Target, an alkylhydroperoxidase AhpD family core domain-containing protein from Actinomycetes: MEPRLAFTETEFAKQYYKNMLANEKLFHEGPVAHRTMELVKLRASQINGCGYCVDMHYKDAVHGGEDPERLNLVTVWREAPAFTDEERAALALAEESARLADNPHGVTDETWEGVRKHFDDEQIAALVAMCAQINAWNRINVTLRNPAGFYDPATKAARYRNHDKA
Starting binder: SLEEVYDAQFLILAMHFRFQDEPRTGKGSGATDEEKDRFYELAAEFWAVYDADPNNEERLTAIAAQLKAAAERLR

Predicted complex (target, then binder):
């Protein structure tokens, strides 16, 4: 799969991404645990079919110490005991926020009540904003057909060398 | 400055796509493996510092300047 546009070679993308990266710093410093935010990013990316994003967020989570077996169960989190009730509330929000077109009620009252039970107002603001931001990243990468599988979490860039000796 | 830090983050992202597309576009094809290695060593250092404290502007700005200089060699 070849990318549709050298998007990051444009001046518009430079300015646009710098604003999005400032938002990423806000989330990094924000009141929601990094572990929970990674689950939200990964799940939304799976629903939106953003392979570039799934590759990144899986690898970032593992690089940060997350259990790969737990991450493998994110797609089926309802059936897995590996997630806390707090994490399940965040995952439910991530799913419904990524499926607005498919759900006539948007984010359900049940999901909202779960979020209210586990998070305070500052945390909820951060989670809602993260859901919007990850969907924006997903749409950019899917539209441009940016390929999956090359992300290196240490550099936050693609591997440029073939590690065929592995 | 904070702007230089964000410029560095974008630069790492842009070089990612440039090298991924190099067979198609030829951009970056004049760089040696050593020059590419230097850039990615700096990127790893940048993100290690950032992940520890994204407000460490003095260290992040110093690495950002080195990233910018390294990227100019990669064309």
């Amino acid at each position: 799969m070849e990318p549709r546009l050298a998007f990051t070679e444009t001046e518009f993308a430079k300015q646009y991404y710098k604003n999005m990266l400032a938002n990423e710093k806000l989330f990094h410093e924000g009141p929601v645990a990094h572990r929970t935010m990674e689950l939200v990013k990964l799940r939304a990316s799976q629903i939106n079919g953003c392979g570039y994003c799934v590759d990144m967020h899986y690898k970032d989570a593992v690089h940060g110490g997350e259990d790969p077996e737990r991450l493998n169960l994110v797609t089926v989190w309802r059936e897995a005991p590996a997630f806390t009730d707090e994490e399940r509330a965040a995952l439910a929000l991530a799913e419904e926020s990524a499926r607005l077109a498919d759900n006539p009620h948007g984010v359900t009252d049940e999901t909202w009540e779960g979020v209210r039970k586990h998070f305070d107002d500052e945390q909820i603001a951060a989670l809602v904003a993260m859901c919007a931001q990850i969907n924006a990243w997903n749409r950019i990468n899917v539209t441009l057909r940016n390929p999956a599988g090359f992300y290196d979490p240490a550099t936050k860039a693609a591997r440029y060398r073939n590690h065929d000796k592995a | 400055s904070l702007e230089e830090v964000y410029d560095a983050q974008f630069l790492i992202l842009a070089m990612h796509f440039r090298f991924q597309d190099e067979p198609r576009t030829g951009k970056g094809s004049g760089a040696t493996d050593e020059e590419k290695d230097r850039f990615y060593e700096l990127a790893a250092e940048f993100w290690a510092v950032y992940d520890a404290d994204p407000n460490n502007e003095e260290r992040l700005t110093a690495i950002a300047a080195q990233l910018k200089a390294a990227a100019e060699r990669l064309r």

Structures and binding effects alike are computed here, not measured, and any of them could be wrong.

Q: Two swaps on the starting design, which is the best design so far, put isoleucine in place of Ala14 on the binder's first helix and isoleucine in place of Lys36 on its second. Ala14 only grazes the target's Thr8 and Glu9, and Lys36 only grazes the target's Tyr160. What happens when both become greasy?

A: Computed binding goes down, so neither swap is kept. Ile14 touches the target no more than alanine did, while Ile36 now rests against the target's Arg161. A likely reason is that an oily side chain gains little beside a charged arginine. Elsewhere, the binder's Asp7 loses its salt bridge with the target's Lys18, and the two swaps can't be judged separately.

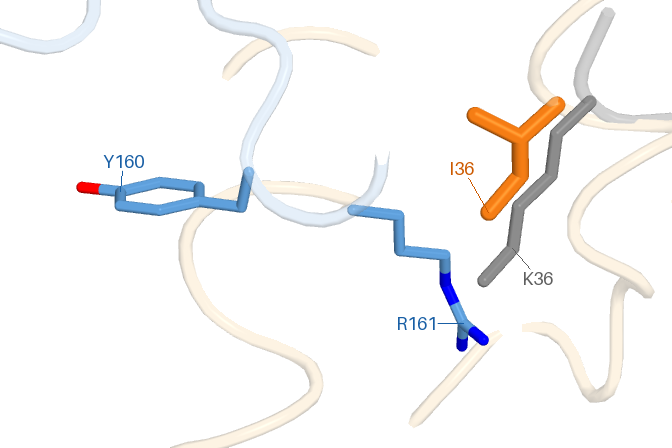
Isoleucine in place of Lys36, near the target's Tyr160 and Arg161; the old side chain is gray, the new one orange and the target's residues blue. In every panel, a dashed line is a polar contact in that particular model; some don't hold up in repeat predictions, and the text doesn't count them.

Q: Next come serine in place of Ile12 and tryptophan in place of His16, both on the first helix. Ile12 makes light contact with the target's Thr155, Lys156 and Ala157. His16 lies against Tyr52, Ala157 and Ala158 and hydrogen-bonds to the backbone of Ala158. Does a polar residue beside a much larger ring suit this spot?

A: The pair is expected to reduce affinity, and the best design so far stays as it was. Ser12 picks up a hydrogen bond to the backbone of the target's Thr155. Trp16 spreads further, reaching Asn146 and Pro147, but the hydrogen bond to Ala158 is gone. The bulkier ring may also disturb its neighbors, since the binder's Phe17 loses the target's Tyr52 and its Gln20 loses Pro147.

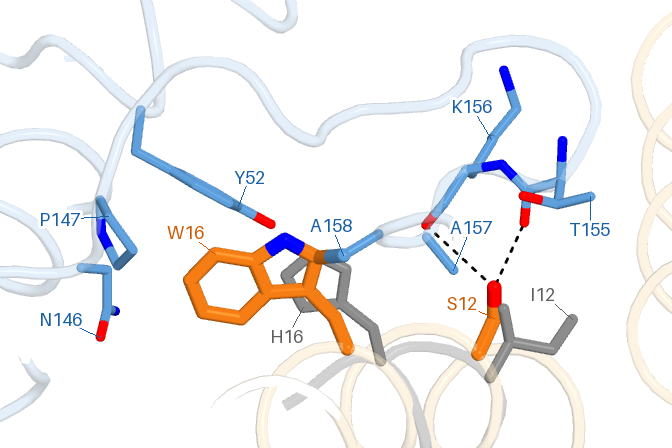
Tryptophan in place of His16 and serine in place of Ile12, near the target's Tyr52, Asn146, Pro147 and the stretch from Thr155 to Ala158.

Q: Phe17, on the first helix, sits against the target's Thr8, Tyr52 and Asn146. Asp37, on the second, hydrogen-bonds to Tyr160 and forms a salt bridge with Arg161. This round tries leucine in place of Phe17 and histidine in place of Asp37. Can a smaller greasy residue and a different polar one do the same jobs?

A: Predicted affinity falls sharply, and both swaps are dropped. The model can't settle on a reliable placement for this variant, so there are no new contacts to compare. One plausible reading is that leucine, lacking an aromatic ring, fills less of the space beside Tyr52, but losing the negative charge near Arg161 could matter just as much.

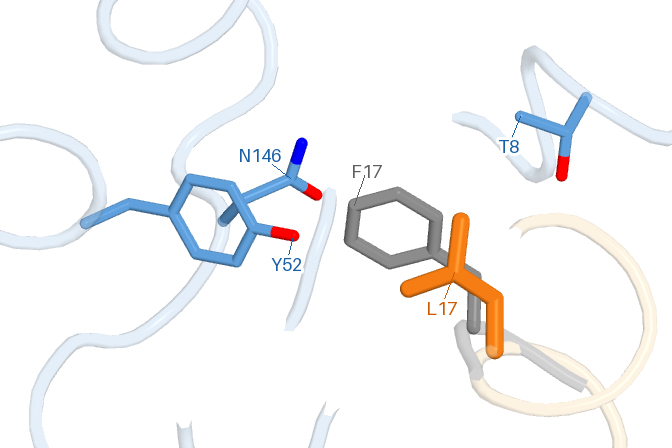
Leucine in place of Phe17, near the target's Thr8, Tyr52 and Asn146.

Q: Now leucine in place of Tyr6 and tyrosine in place of Asp21, at opposite ends of the first helix. Tyr6 leans on the target's Lys18 and Ala22, and Asp21 has only a faint contact with Pro3 near the target's start. What does trading these side chains do?

A: Computed binding goes up, and both swaps carry forward into a new best design so far. Leu6 now lies against the target's Leu21 and Ala22, a greasy residue on greasy partners, which probably suits it better than lysine did. Tyr21 settles against Pro3, where the aspartate did little. The gain belongs to the pair, as neither swap is tested alone.

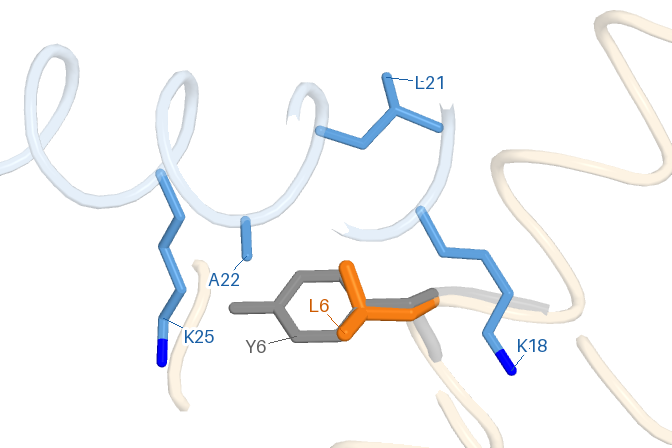
Leucine in place of Tyr6, near the target's Lys18, Leu21, Ala22 and Lys25.

Q: Phe10 sits mid-helix against the target's Thr8, Ala13, Lys14 and Tyr17, and Ala43 on the second helix touches Thr155. Here lysine goes in place of Phe10 and serine in place of Ala43. How does a charged residue fare in the aromatic's place?

A: Badly: predicted affinity drops by a large margin, and the best design so far is unchanged. Lys10 keeps only a glancing contact with the target's Lys18 and Leu21, whereas Ser43 still meets Thr155 much as alanine did. Placing a positive charge near the target's Lys14 and Lys18 is probably unfavorable, and the bulk of the phenylalanine is lost as well. The binder's His16 also lets go of Tyr52.

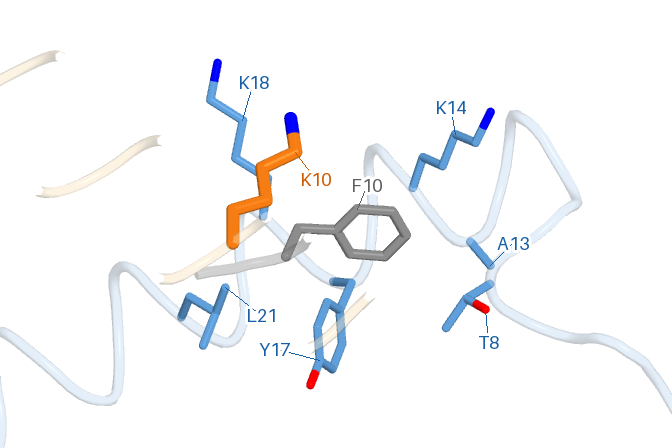
Lysine in place of Phe10, near the target's Thr8, Ala13, Lys14, Tyr17, Lys18 and Leu21.

Q: The same position is tried again, this time with glutamine in place of Phe10, joined by glutamate in place of Arg18. Arg18, also on the first helix, holds a salt bridge with the target's Glu9. Is a neutral polar residue easier to accommodate, and what does reversing the charge do?

A: The round is expected to reduce affinity, though not as severely as the lysine round, and neither swap stays. Gln10 hydrogen-bonds to the backbone of the target's Thr8 and rests on Lys14 and Lys18, but it no longer reaches Ala13 or Tyr17. Glu18 now places a negative charge close to Glu9, where like charges should repel. Either swap could be behind the loss.

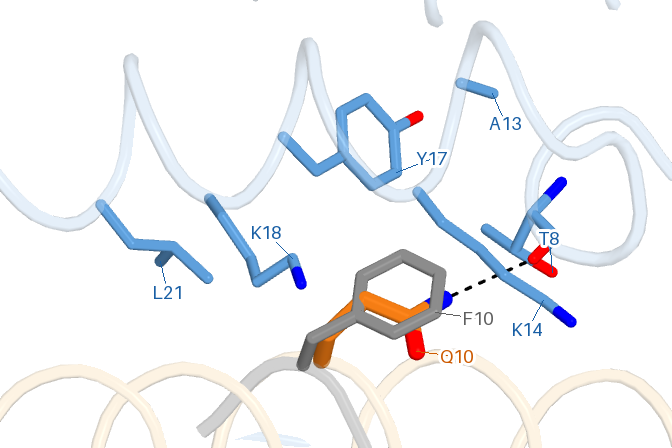
Glutamine in place of Phe10, near the target's Thr8, Ala13, Lys14, Tyr17, Lys18 and Leu21.

Q: What if the two polar residues on this face give way to nonpolar ones? Phenylalanine goes in place of His16, which now hydrogen-bonds to the target's Tyr52 as well as to the backbone of Ala158. Proline goes in place of Arg18, the partner of Glu9.

A: Computed binding holds about level, so the best design so far stays as it was. Phe16 still lies against Tyr52 and Ala158 but gives up both hydrogen bonds and its contact with Ala157. Pro18 makes no lasting contact. The lost polar contacts don't explain a level result; perhaps the aromatic ring at 16 makes up for some of them.

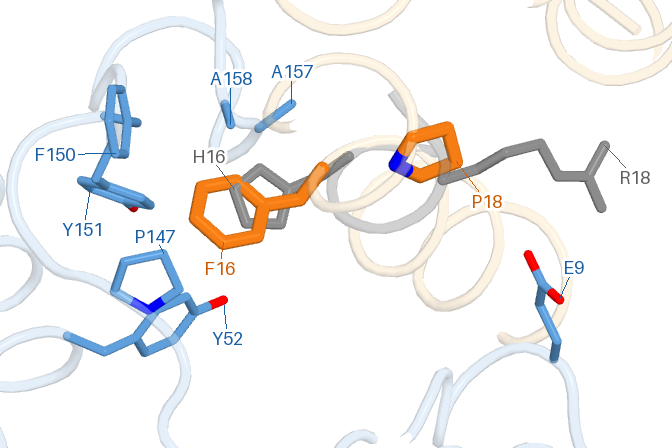
Phenylalanine in place of His16 and proline in place of Arg18, near the target's Glu9, Tyr52, Pro147, Phe150, Tyr151, Ala157 and Ala158.

Q: This round puts methionine in place of Gln9 and arginine in place of Pro23. Gln9 only brushes the target's Leu21, and Pro23, toward the end of the first helix, has no steady contact at all. What can longer side chains find from these positions?

A: Predicted affinity rises, and both swaps join the best design so far. Met9 now sits snugly against the target's Leu21, a natural match between two nonpolar side chains. Arg23 reaches across to Phe150 and Tyr160 and hydrogen-bonds to the backbone of Arg159. Both positions go from nearly idle to engaged, but the improvement can't be divided between them.

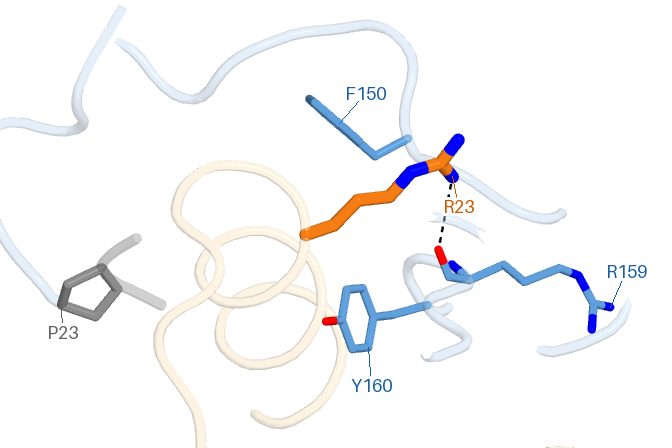
Arginine in place of Pro23, with the old binder laid onto the new pose, near the target's Phe150, Arg159 and Tyr160.

Q: Phe17 is swapped again, now with tryptophan in its place, while arginine goes in place of Trp47. That tryptophan, on the second helix, lies against the target's Thr155 and Lys156 and hydrogen-bonds to the backbone of Thr155. Is a bigger ring at 17 welcome, and can a charged residue stand in at 47?

A: Computed binding goes down steeply, and the best design so far keeps its original residues. Trp17 touches Tyr52, Asn146 and Pro147 but misses Thr8. Arg47 finds a salt bridge with the target's Asp60 and a hydrogen bond to Tyr151, yet gives up Thr155 and Lys156. The new polar contacts probably don't repay the lost aromatic surface, though the larger ring at 17 may share the blame.

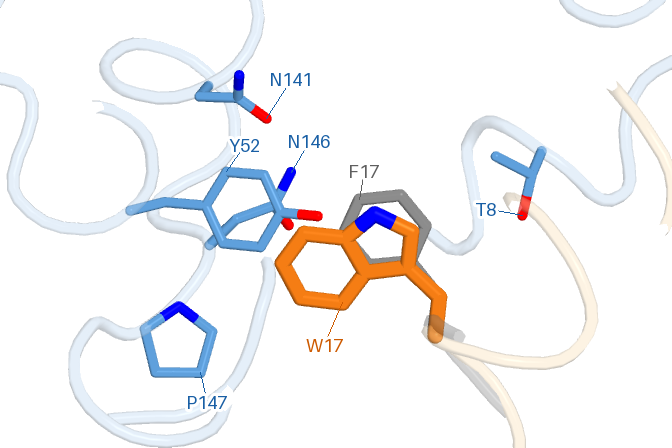
Tryptophan in place of Phe17, near the target's Thr8, Tyr52, Asn141, Asn146 and Pro147.

Q: Two aspartates go next: valine in place of Asp7 on the first helix and glycine in place of Asp33 on the second. Asp7 has a salt bridge with the target's Lys18. Asp33 lies by Arg161 and Asn162 and hydrogen-bonds to Asn162, including its backbone. How much do these acids contribute?

A: The swaps are expected to reduce affinity, and both are set aside. Val7 still rests on Lys18 but can't answer its positive charge, which is a likely part of the cost. Gly33, with no side chain to offer, only grazes Tyr160. The binder's Asp37 also loses its salt bridge with Arg161, so the damage may not come from one place.

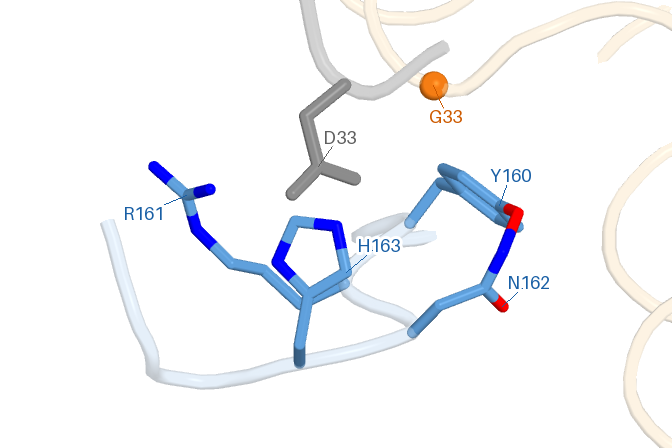
Glycine in place of Asp33, near the target's Tyr160, Arg161, Asn162 and His163.

Q: A single swap this time: isoleucine in place of Arg24, near the end of the first helix. The arginine hydrogen-bonds to the backbone of the target's Met1 and lies against Pro3, Pro147 and Phe150. Is that reach worth more than a compact greasy side chain?

A: Predicted affinity goes up with isoleucine, which becomes part of the best design so far. Because nothing else changes, the gain can be credited to this swap. Ile24 lets go of Met1 and Pro3 but keeps Pro147 and Phe150. Those two are nonpolar, so a nonpolar partner probably suits them better than a charged one.

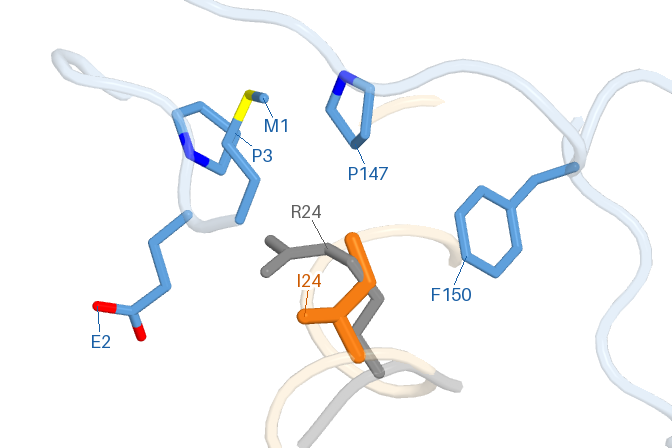
Isoleucine in place of Arg24, near the target's Met1, Glu2, Pro3, Pro147 and Phe150.

Q: Ala43, on the second helix, touches the target's Thr155, and Pro54, in the loop beyond that helix, sits against Lys25, His28 and Glu29. What follows from isoleucine in place of Ala43 and glycine in place of Pro54?

A: A large fall in computed binding, so neither swap is adopted. The model finds no trustworthy placement for the variant, which leaves no contacts to read. Isoleucine may be too bulky where alanine sits close to the target, and glycine removes the side chain that meets Lys25, His28 and Glu29. Which of the two matters more stays open.

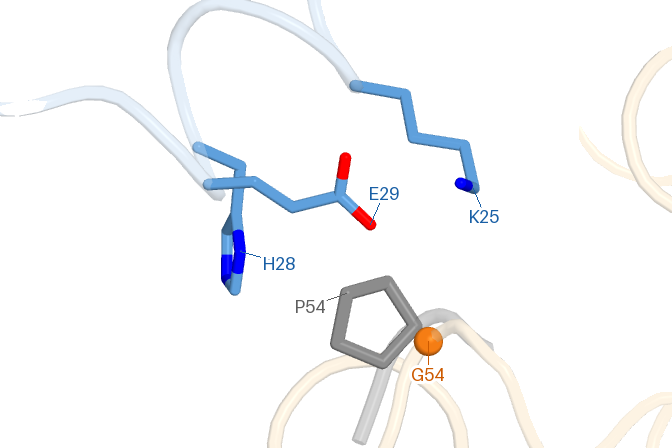
Glycine in place of Pro54, with the variant laid onto the earlier design's pose, near the target's Lys25, His28 and Glu29.

Q: Isoleucine now goes in place of Phe19 on the first helix, and tyrosine in place of Lys36 on the second. Phe19 hardly meets the target's Ala158, while Lys36 lies along Tyr160. Do these shapes serve the target's closing loop any better?

A: They are expected to enhance affinity, and both are carried forward. Ile19 makes fuller contact with Ala158 and adds Tyr160. Tyr36 stays on Tyr160, now as one aromatic beside another, which is a plausible improvement on lysine. Some contacts are lost, including those of the binder's Asp33 with Tyr160 and Arg161, and the two swaps share the credit.

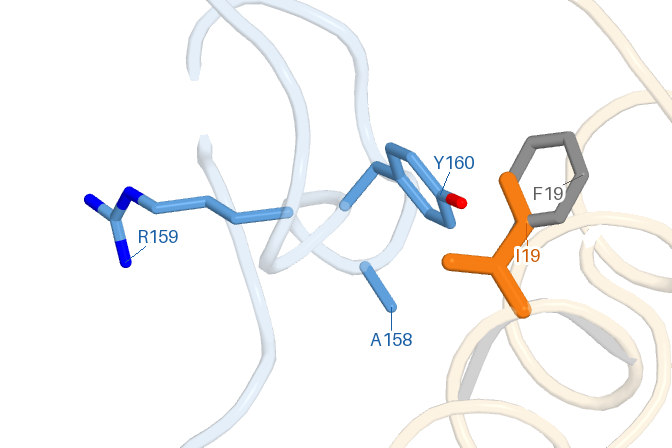
Isoleucine in place of Phe19, near the target's Ala158, Arg159 and Tyr160.

Q: What does a slightly longer acid do? Glutamate goes in place of both Asp33 and Asp51 on the second helix. Asp33 now has only light contact with the target's Tyr160 and Asn162, and Asp51 little more than a brush with His28.

A: Computed binding barely moves, and the best design so far keeps its aspartates. Glu33 loses its faint hold on the target, while Glu51 gains a hydrogen bond to His28. The charge is the same in both cases and the starting contacts are weak, so a small effect is unsurprising.

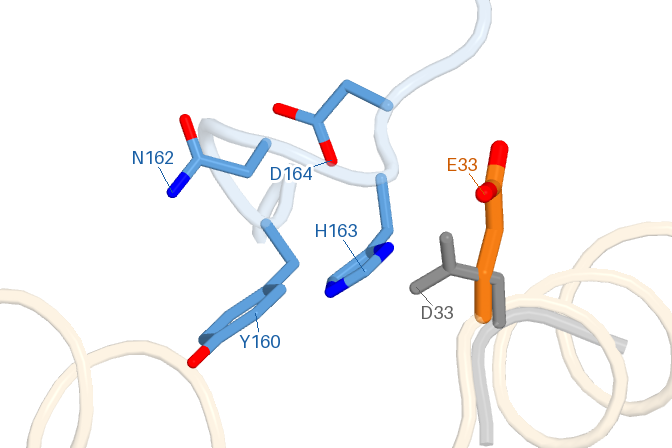
Glutamate in place of Asp33, near the target's Tyr160, Asn162, His163 and Asp164.

Q: Tyr40 stands in the middle of the second helix, against the target's Thr155, Tyr160 and His163, with hydrogen bonds to the backbone of Ala158 and Tyr160. This round makes one swap, asparagine in place of Tyr40. Can a small polar residue hold the same ground?

A: Predicted affinity collapses, and the tyrosine stays. With no other swap in the round, the loss traces to this position. Asn40 merely skims Thr155 and Tyr160, and both hydrogen bonds vanish. Asparagine is probably too small, and it has no ring to offer. The binder's Arg23 also loses Phe150 and the backbone of Arg159, so the harm seems to spread.

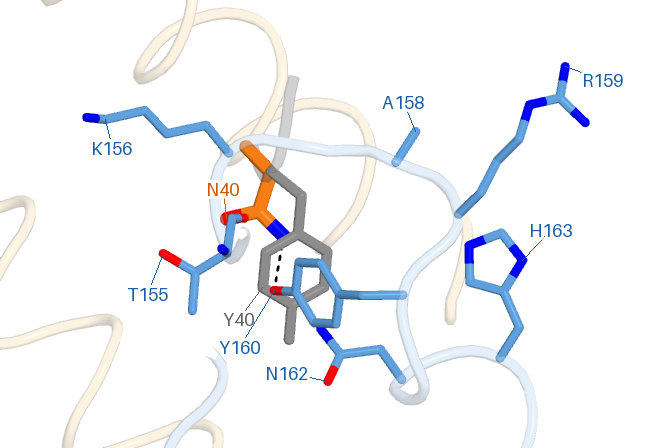
Asparagine in place of Tyr40, near the target's Thr155, Lys156, Ala158, Arg159, Tyr160, Asn162 and His163.

Q: Position 17 comes up once more, with arginine in place of Phe17, alongside glutamine in place of Tyr50. Tyr50, near the end of the second helix, rests on the target's Lys25 and His28. What do two polar replacements for aromatics bring?

A: Another steep loss in computed binding, and neither is retained. Arg17 still touches Thr8, Tyr52 and Asn146 and even gains a hydrogen bond to Asn141, so the contact list alone doesn't condemn it. Burying a charge where a greasy ring sat may be costly, however. Gln50 loses His28 and nearly all of Lys25, and the binder's nearby Asn55 drops its hydrogen bonds to Lys25 and Glu29.

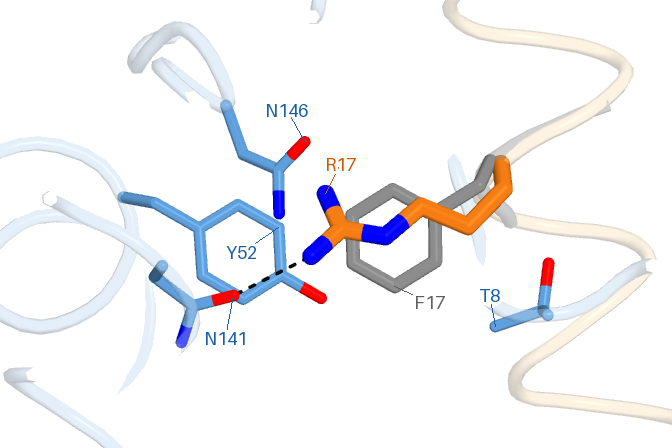
Arginine in place of Phe17, near the target's Thr8, Tyr52, Asn141 and Asn146.

Q: Two modest changes follow: isoleucine in place of Leu6 on the first helix, and valine in place of Ala44 on the second. Leu6 sits on the target's Leu21 and Ala22, and Ala44 only skirts Ala154 and Thr155. Does a change of greasy shape matter?

A: Predicted affinity falls, and the best design so far is left alone. At the swapped positions the contacts look as good or better: Ile6 adds Lys18, and Val44 meets Ala154 and Thr155 more fully. They don't explain the result. The losses lie elsewhere, as the binder's Glu3 gives up its salt bridge with Lys18 and its Tyr40 loses His163.

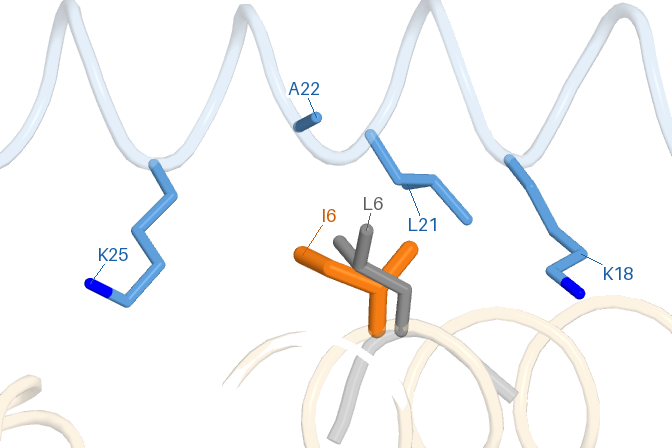
Isoleucine in place of Leu6, near the target's Lys18, Leu21, Ala22 and Lys25.

Q: Finally, tryptophan in place of Asp7 and methionine in place of His16, both on the first helix. Asp7 pairs with the target's Lys18. His16 lies against Tyr52, Tyr151, Ala157 and Ala158 and hydrogen-bonds to the backbone of Ala158. Can greasy bulk replace these polar contacts?

A: Computed binding goes down by a wide margin, and both swaps are rejected. Trp7 rests on Lys14 but has no charge to pair with Lys18, a probable cost. Met16 keeps all four neighbors and adds Met56, yet loses the hydrogen bond to Ala158. The round can't say which swap hurts more.

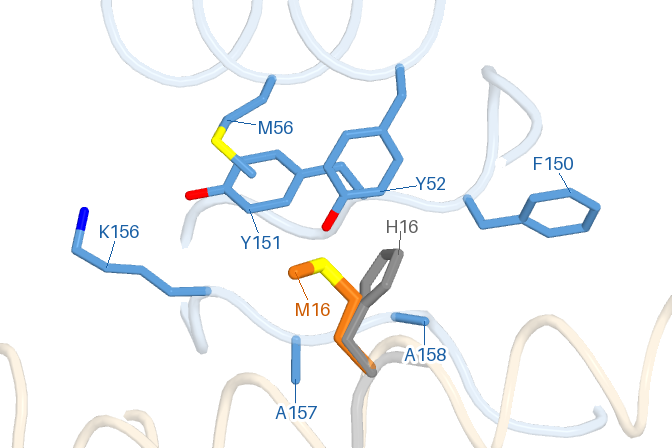
Methionine in place of His16, near the target's Tyr52, Met56, Phe150, Tyr151, Lys156, Ala157 and Ala158.

The overall best is therefore the design reached with isoleucine at 19 and tyrosine at 36. It differs from the start by seven swaps: Leu6, Met9, Ile19, Tyr21, Arg23, Ile24 and Tyr36. Its predicted affinity is far higher than that of the starting design.

Final binder: SLEEVLDAMFLILAMHFRIQYERITGKGSGATDEEYDRFYELAAEFWAVYDADPNNEERLTAIAAQLKAAAERLR

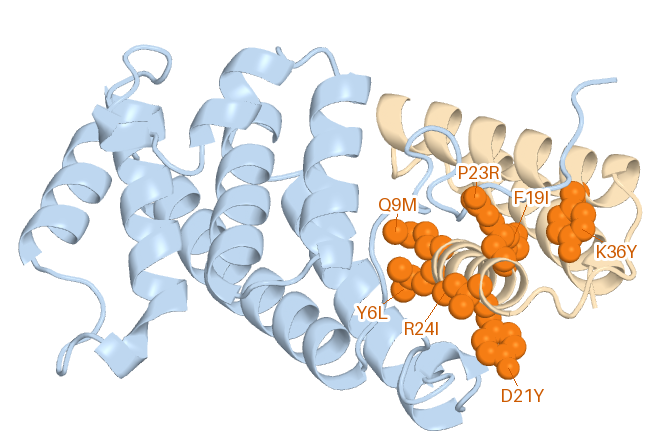
The whole final complex, with the target in pale blue, the binder in pale orange and the side chains that differ from the start as orange spheres.

Q: So what does this target want from a binder?

A: The predictions favor two helices that present mostly greasy and aromatic side chains, with a few well-placed charges. The clearest evidence comes from the single swaps: tyrosine at 40, against Thr155, Tyr160 and His163, where asparagine fails badly, and isoleucine at 24, against Pro147 and Phe150, where it beats arginine.

Phenylalanine looks best at 17 and 10. Leucine, tryptophan and arginine at 17 all come with large losses, as does lysine at 10, while glutamine at 10 does less harm. Each had a partner swap, so the case is strong but not closed. Leucine at 6 and methionine at 9 suit the target's Leu21, and isoleucine at 19 and tyrosine at 36 suit the loop around Tyr160. Arginine at 23 earns its place by reaching that same loop.

Among the charges, aspartate at 7 is favored opposite Lys18, since both uncharged replacements sit in losing rounds. Position 18 is looser: glutamate facing Glu9 is in a losing round, but proline is in a level one. Position 16 tolerates phenylalanine, while tryptophan and methionine come with losses. Tryptophan at 47, alanine at 43 and proline at 54 are best left alone until each is tested by itself.

What to avoid, on these predictions, is positive charge near Lys14 and Lys18, negative charge near Glu9, and small or polar stand-ins for the aromatics at the center of the interface. A new contact is no guarantee either, as several losing rounds gain some.